User: The target is a bacterial DUF2442 domain-containing protein.

Target sequence: MYEHEGICYAETTSPGIRIIAVKPLPNRMLRVTFSNGEIRRFDTKKLKGPAFAPLAEDAVFENPIIFHGILTWADGTIDVAPETVYAESQIDEEVSA

Starting nanobody, numbered sequentially along the chain: QVKLQQSGGGLVQPGGSLRLSCAASESISANYFRGWYRQAPGNQRELVATIDSGGGTYYADSVKGRFTISRDNAKNTVYLQMNNLEPGDTAVYYCNLIEIYSIYYVEPYWGQGTQVTVSS

The two are predicted to dock like this:
Amino acid sequence: MYEHEGICYAETTSPGIRIIAVKPLPNRMLRVTFSNGEIRRFDTKKLKGPAFAPLAEDAVFENPIIFHGILTWADGTIDVAPETVYAESQIDEEVSA
Amino acid sequence: QVKLQQSGGGLVQPGGSLRLSCAASESISANYFRGWYRQAPGNQRELVATIDSGGGTYYADSVKGRFTISRDNAKNTVYLQMNNLEPGDTAVYYCNLIEIYSIYYVEPYWGQGTQVTVSS
Repeated sequence: MYEHEGICYAETTSPGIRIIAVKPLPNRMLRVTFSNGEIRRFDTKKLKGPAFAPLAEDAVFENPIIFHGILTWADGTIDVAPETVYAESQIDEEVSA
Repeated sequence: QVKLQQSGGGLVQPGGSLRLSCAASESISANYFRGWYRQAPGNQRELVATIDSGGGTYYADSVKGRFTISRDNAKNTVYLQMNNLEPGDTAVYYCNLIEIYSIYYVEPYWGQGTQVTVSS
């Protein structure tokens, strides 16, 4: 379990879905494990706006941190709600046997 | 390597009940999720229910109040009790184990699947 320095977070609006694990994949995709037990793929290129521009650099993108169930990068200066990641993700049919 | 063996399933009339079982080949020392997914023809696989290593549960809205997930740690087995079954519950049901080693490393395992058919 990793902690991340940065902005102090209250839990967002509902006792809803959280992110438990994350693995960077090629093409700026992430494999994300959620608190309901699902593993999904999330395309970070769907994140729009200048706040996410630093994700274009591999050194930022490849170093996500989970802070209180929230996906973050760059010491918490970039974050995304777990519900957004879930809603924009796709089912990841695992390749392991 | 952990293997998951499913049992249960079959044909049942609407309103009926079934219990699915999923035995793991060895005890699981890591944090984990155990769960059930289902896939009807022409649809994506969908989450039905999970139970985590701490005993927390999650249910899809479509099954809340009708399905119950439980476990027997001595037998490394999880169960899905399905009550008041509807034709819409017809699917192949897959059990699943996700071992969580770190925020960067999880290992999933899947059972072989079992058919549940709800038909008059």

Model: All structures and binding effects discussed here are predicted by a model, and none is an experimental finding.

User: What do the nanobody mutations I103V and P108A, both in CDR3, do?

Model: Together they are predicted to improve binding. V103 keeps the backbone-to-backbone hydrogen bond with target V22 but loses isoleucine's contact with target I66. P108 rested against target I39 and E94, whereas A108 only grazes I39 and V95. Reduced packing does not explain the gain, and neither mutation can be credited alone. Both enter the template, the best design so far.

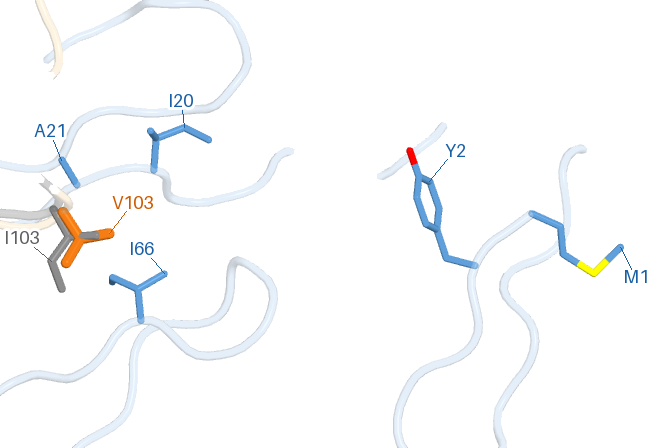
I103V is shown near target I20, A21 and I66, with the old side chain gray, the new one orange and target residues blue. Dashes in these pictures mark polar contacts in a single prediction; only those that persist from model to model count as bonds in the text.

User: What about F33L in CDR1?

Model: Predicted binding is much weaker. The nanobody's F33 lies against the target loop formed by S35, N36 and G37, and with leucine the model cannot place the binder reliably. Leucine is also hydrophobic, so the inference is that this loop needs the broad, flat face of a ring. The template keeps F33.

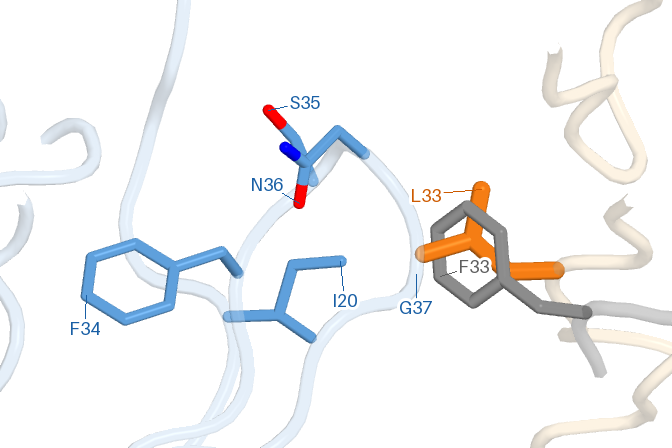
F33L is shown with target I20, S35, N36 and G37.

User: And F33T with Y58N in CDR2?

Model: The pair is computed to be strongly unfavorable, and no dependable binding position emerges. Binder F33 and Y58 both touch target N36, so two rings around the same loop give way to small polar side chains. That probably leaves the loop poorly covered, though each mutation's share is unknown.

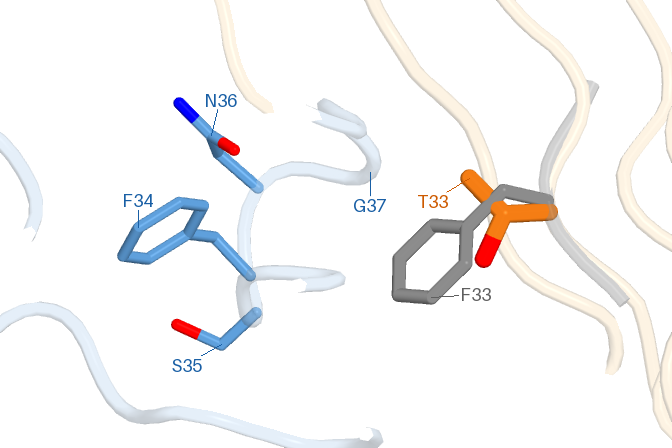
F33T, laid onto the template's pose, is shown with target S35, N36 and G37.

User: What happens with S102L and V103R in CDR3?

Model: They are expected to hurt badly, leaving the arrangement of the complex uncertain. In the template, S102 just brushes target A21, and V103 bonds through its backbone to target V22. Larger side chains, one of them charged, may prevent that close approach, but either mutation could be responsible.

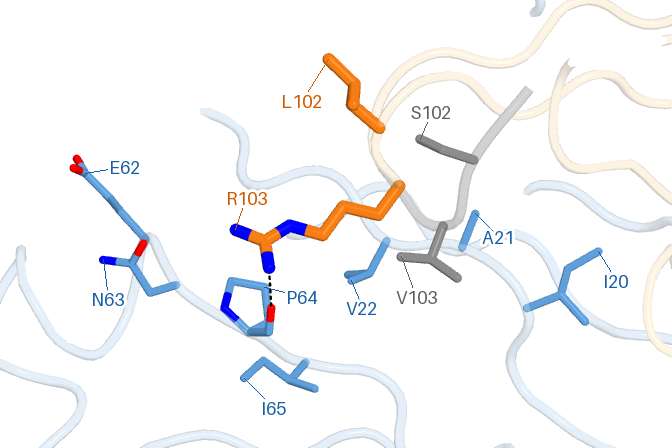
V103R and S102L are shown with target I20, A21 and V22.

User: Suppose F33L is combined with I98V in CDR3.

Model: Predicted binding is sharply reduced, with no trustworthy model of the complex. Binder I98 normally sits against target I39, next to the loop that F33 covers. Since F33L alone produces a similar loss, this step says little about valine at 98.

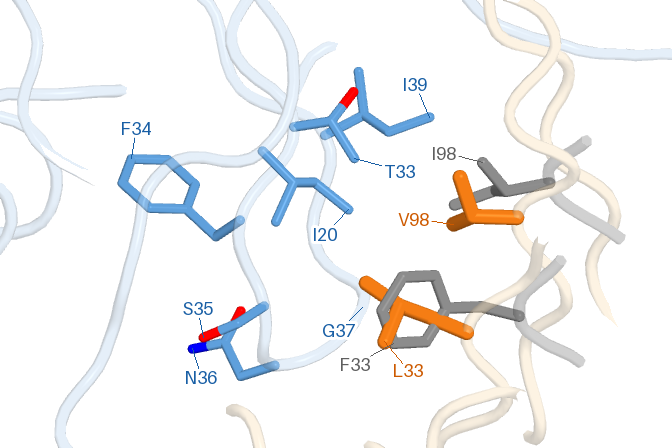
F33L and I98V are shown with target S35, N36, G37 and I39.

User: How does V106G in CDR3 fare?

Model: It is predicted to impair binding severely, and the model finds no convincing placement. Binder V106 makes only light contact with target A21, T33 and I39, which hardly accounts for so large an effect. Glycine frees the backbone, so one possibility is that valine holds CDR3 in shape. V106 stays.

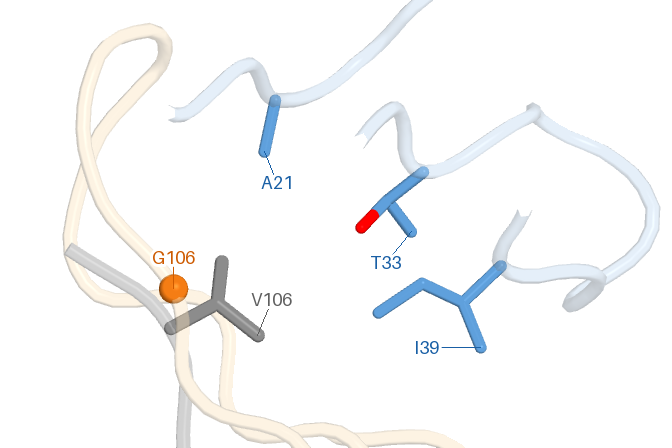
V106G is shown with target A21, T33 and I39.

User: What about F33Q together with I98M?

Model: Predicted binding is far weaker, and how the two proteins would meet becomes unclear. Glutamine replaces the ring over target S35 to G37 with a flexible polar chain, while methionine replaces the branched side chain against target I39. Losing the ring may be enough, so methionine cannot be judged separately.

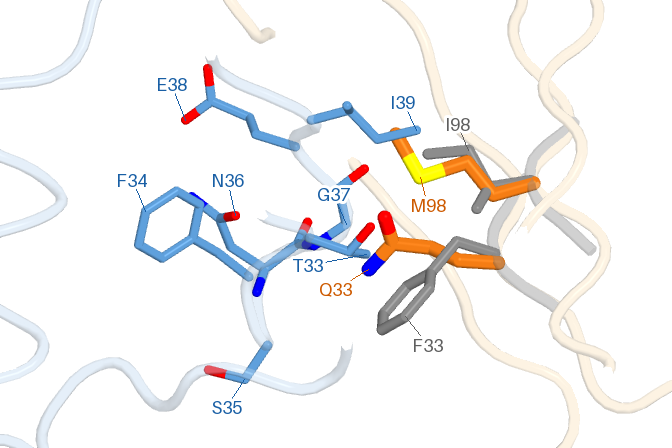
F33Q and I98M, laid onto the template's pose, are shown with target S35, N36, G37 and I39.

User: And I98L alone?

Model: This mutation is computed to be unfavorable. Leucine still meets target I39 and also reaches target G37, so an added contact is not necessarily a benefit. Isoleucine branches at the beta carbon, next to the backbone, and leucine one atom farther out, which suggests that shape matters here. The template is unchanged.

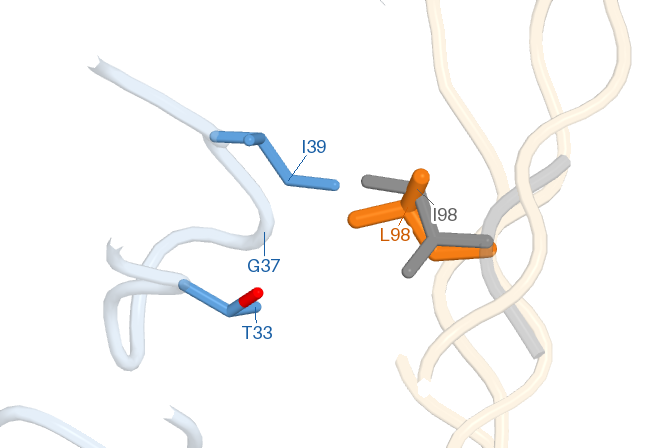
I98L is shown with target T33, G37 and I39.

User: What if F33L is paired with V103H?

Model: A large drop in binding is predicted, again without a reliable complex. The mutations affect both the ring over target S35 to G37 and the residue that bonds to target V22. F33L is sufficient for such a drop, so all this shows about histidine is that it does not compensate.

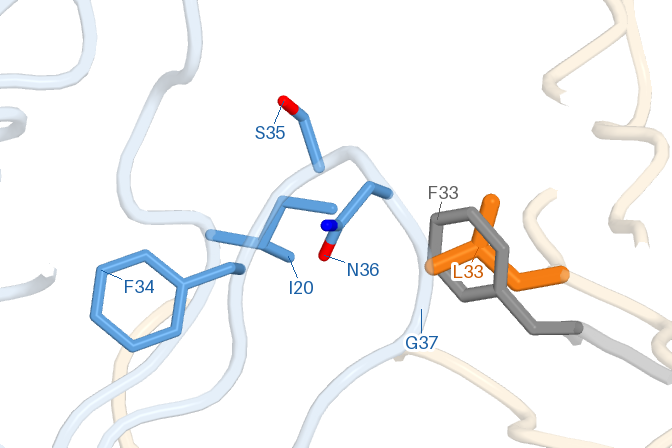
F33L is shown with target F34, S35, N36 and G37.

User: What does Y104V in CDR3 do?

Model: It is expected to hurt. The template's Y104 leans on target V22 and hydrogen-bonds to the backbone of target P64. Valine loses the bond and scarcely reaches V22. It is probably too short, and it has no polar group to offer.

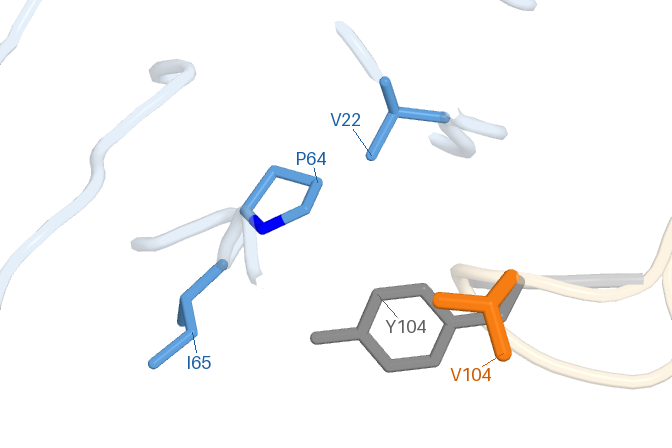
Y104V is shown with target V22, P64 and I65.

User: How about T50Y in CDR2 with Y104D?

Model: Predicted binding falls steeply, and the binder has no well-defined position. T50 hydrogen-bonds to the backbone of target N36, where a much larger tyrosine may not fit. Aspartate at 104 removes the ring and would bring a charge near hydrophobic target V22. Either could do the damage.

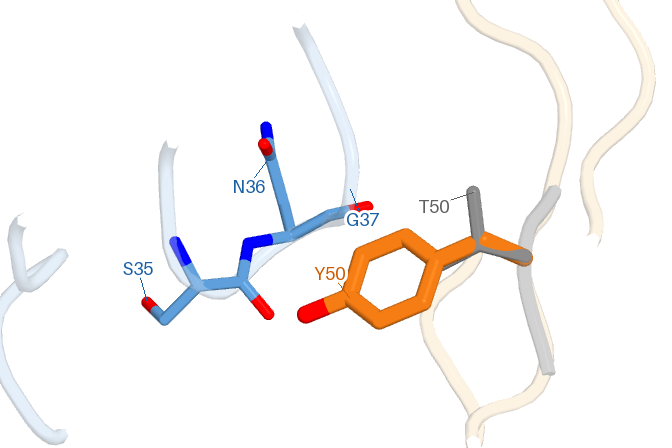
T50Y, laid onto the template's pose, is shown with target S35, N36 and G37.

User: And Y104N?

Model: Predicted binding is weaker. Asparagine can form hydrogen bonds, yet it does not keep the one to target P64 and has only a glancing contact with target V22. Polarity without tyrosine's reach appears insufficient, and the template retains Y104.

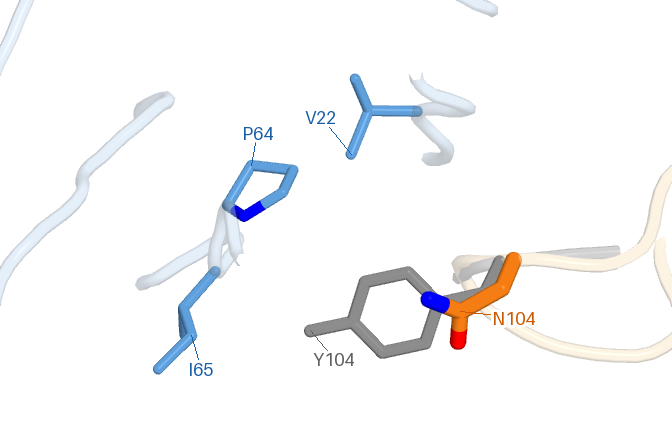
Y104N is shown with target V22, P64 and I65.

User: What comes of F33Y with V103I?

Model: The combination is predicted to impair binding. Y33 still covers target S35 to G37, and adds a contact with I20 and a hydrogen bond to the S35 backbone. I103 keeps the bond to target V22 and regains target I66, but binder Y104 loses its packing against V22. That loss might outweigh the additions, although the two mutations cannot be separated. Neither is kept.

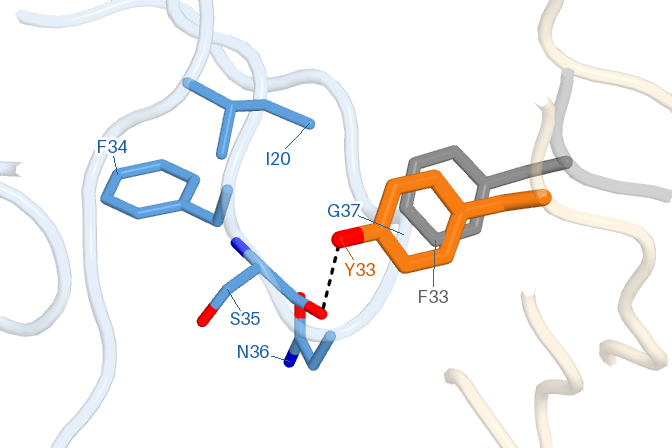
F33Y is shown with target I20, S35, N36 and G37.

User: What about V103P?

Model: Predicted binding is improved. Proline keeps the backbone bond with target V22, presumably through its carbonyl since it has no amide hydrogen, and touches target I66. Neighboring binder Y104 gains contact with target I65 and moves its hydrogen bond from the backbone of P64 to that of I66. Isoleucine at 103 also touched I66, so the likelier benefit is that proline stiffens CDR3 and seats Y104 better. P103 joins the template.

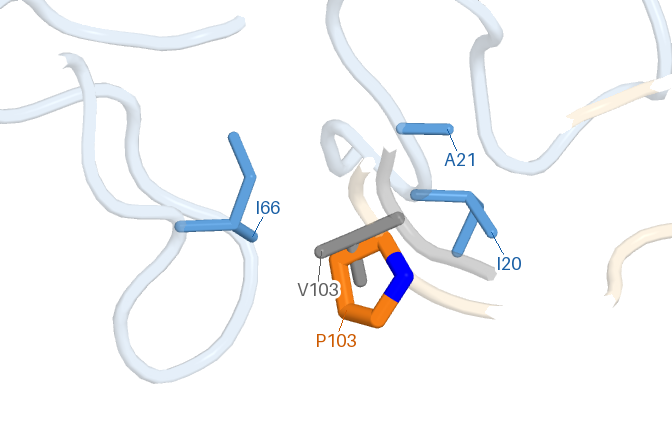
V103P is shown with target I20, A21 and I66.

User: What happens with P103G and Y104E?

Model: They are computed to be highly unfavorable, and the model settles on no credible complex. Glycine makes the backbone flexible where it bonds to target V22, and glutamate puts a charge where the ring met target V22 and I65. Both are plausible causes, and this step does not distinguish them.

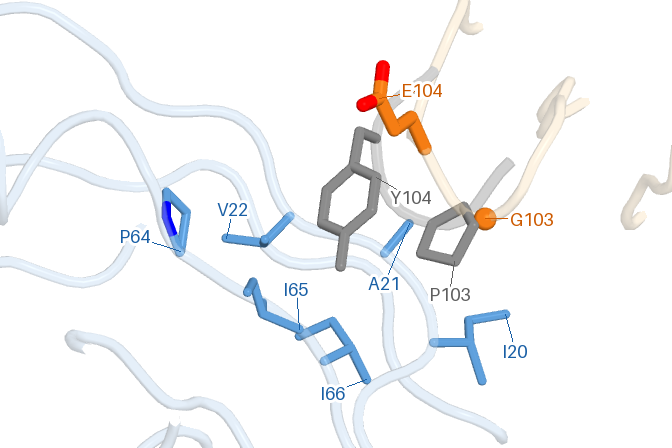
Y104E and P103G are shown with target V22, I65 and I66.

User: How does Y104S compare with the template?

Model: Predicted binding is reduced. Serine makes only a faint contact with target V22 and loses both the packing on I65 and the bond to I66. It has a hydroxyl, as tyrosine does, but apparently holds it too close to the binder's backbone to serve.

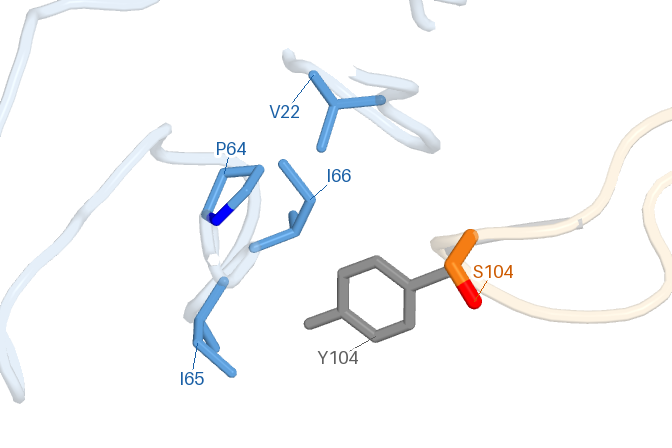
Y104S is shown with target V22, I65 and I66.

User: And Y104F with A108L?

Model: This pair is expected to hurt. F104 stays against target V22 but loses I65 and, lacking a hydroxyl, the bond to I66. L108 packs more fully on target I39. Elsewhere, binder F33 and R45 gain contacts with target I20 and E93, while binder Q44 and W110 lose theirs with target I91 and S96. The missing hydroxyl is a reasonable suspect, but leucine may contribute.

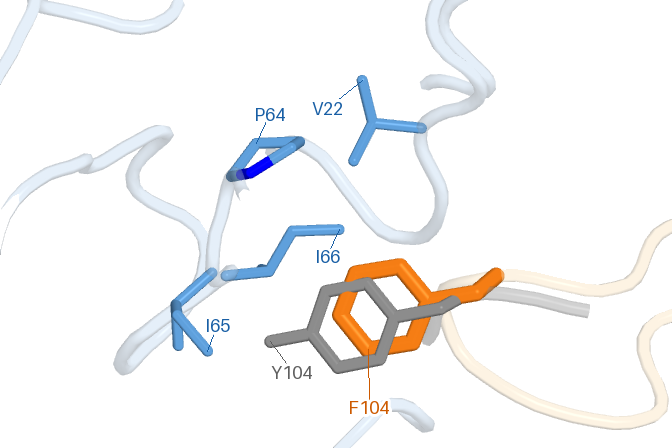
Y104F is shown with target V22, I65 and I66.

User: What does I98V do by itself?

Model: It is computed to be favorable. Valine still rests on target I39, and its neighbors adjust: binder F33 gains target I20, and binder Y37 trades its hydrogen bond to target G37 for packing on E38. Binder Q44 and P103 lose contact with target I91 and I66. Given the leucine result, a compact beta-branched side chain may let the surfaces settle together better. V98 enters the template, and its earlier pairing with F33L shows how one mutation can mask another.

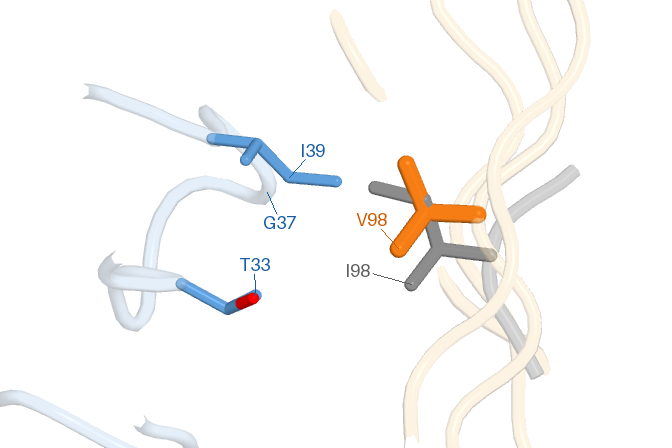
I98V is shown with target T33, G37 and I39.

User: What about A30D in CDR1?

Model: Predicted binding is essentially unchanged. Neither alanine nor aspartate makes a lasting contact with the target, which probably explains why the charge is tolerated. Binder W110 picks up a contact with target E93, to no evident benefit. The template keeps A30.

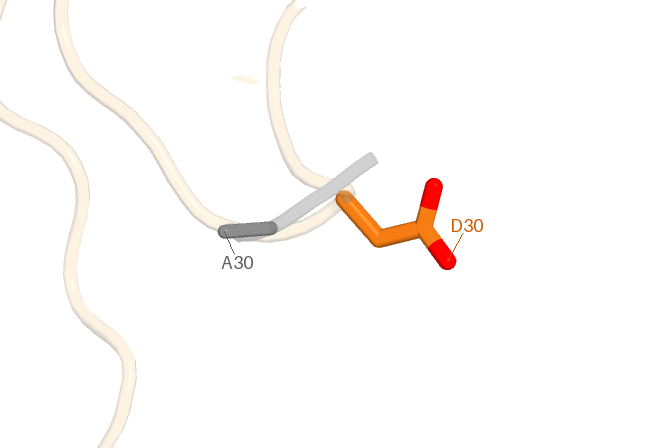
A30D is shown, with no target residue close enough to be drawn.

User: Which design is best overall, and what does this target want from a binder?

Model: The best design carries I98V, I103P and P108A, and its predicted binding is much stronger than the starting nanobody's, with a confidently modelled interface.

Its sequence is: QVKLQQSGGGLVQPGGSLRLSCAASESISANYFRGWYRQAPGNQRELVATIDSGGGTYYADSVKGRFTISRDNAKNTVYLQMNNLEPGDTAVYYCNLVEIYSPYYVEAYWGQGTQVTVSS

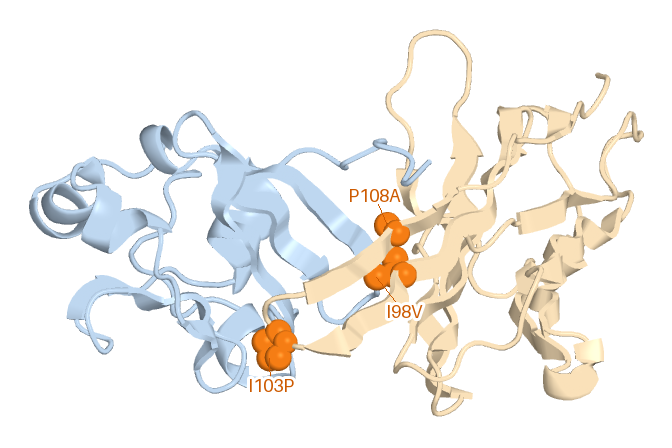
The whole final complex is shown with the target pale blue, the binder pale orange and side chains that differ from the start as orange spheres.

The predictions favor close coverage of the target's S35 to G37 loop. Phenylalanine at binder position 33 appears central, while binder L47 and Y58 flank target N36 and T50 bonds to its backbone. Along the target's strands, they favor a small beta-branched valine at 98 against I39, proline at 103 bonding to the V22 backbone, and tyrosine at 104, which reaches V22, I65 and the I66 backbone. Valine at 106 is worth keeping despite its light contacts.

Other contacts in the model are not tested by mutation: binder I100 meets target I20, Y37 meets E38 and I91, W110 meets V95, and R45 forms a salt bridge with E93. Alanine at 108 is supported only as part of a pair.

The predictions argue against removing the ring at 33, placing leucine at 98, shortening the side chain at 104 or putting glycine at 106. They favor a snug fit and, by inference, a firm CDR3 over simply adding contacts.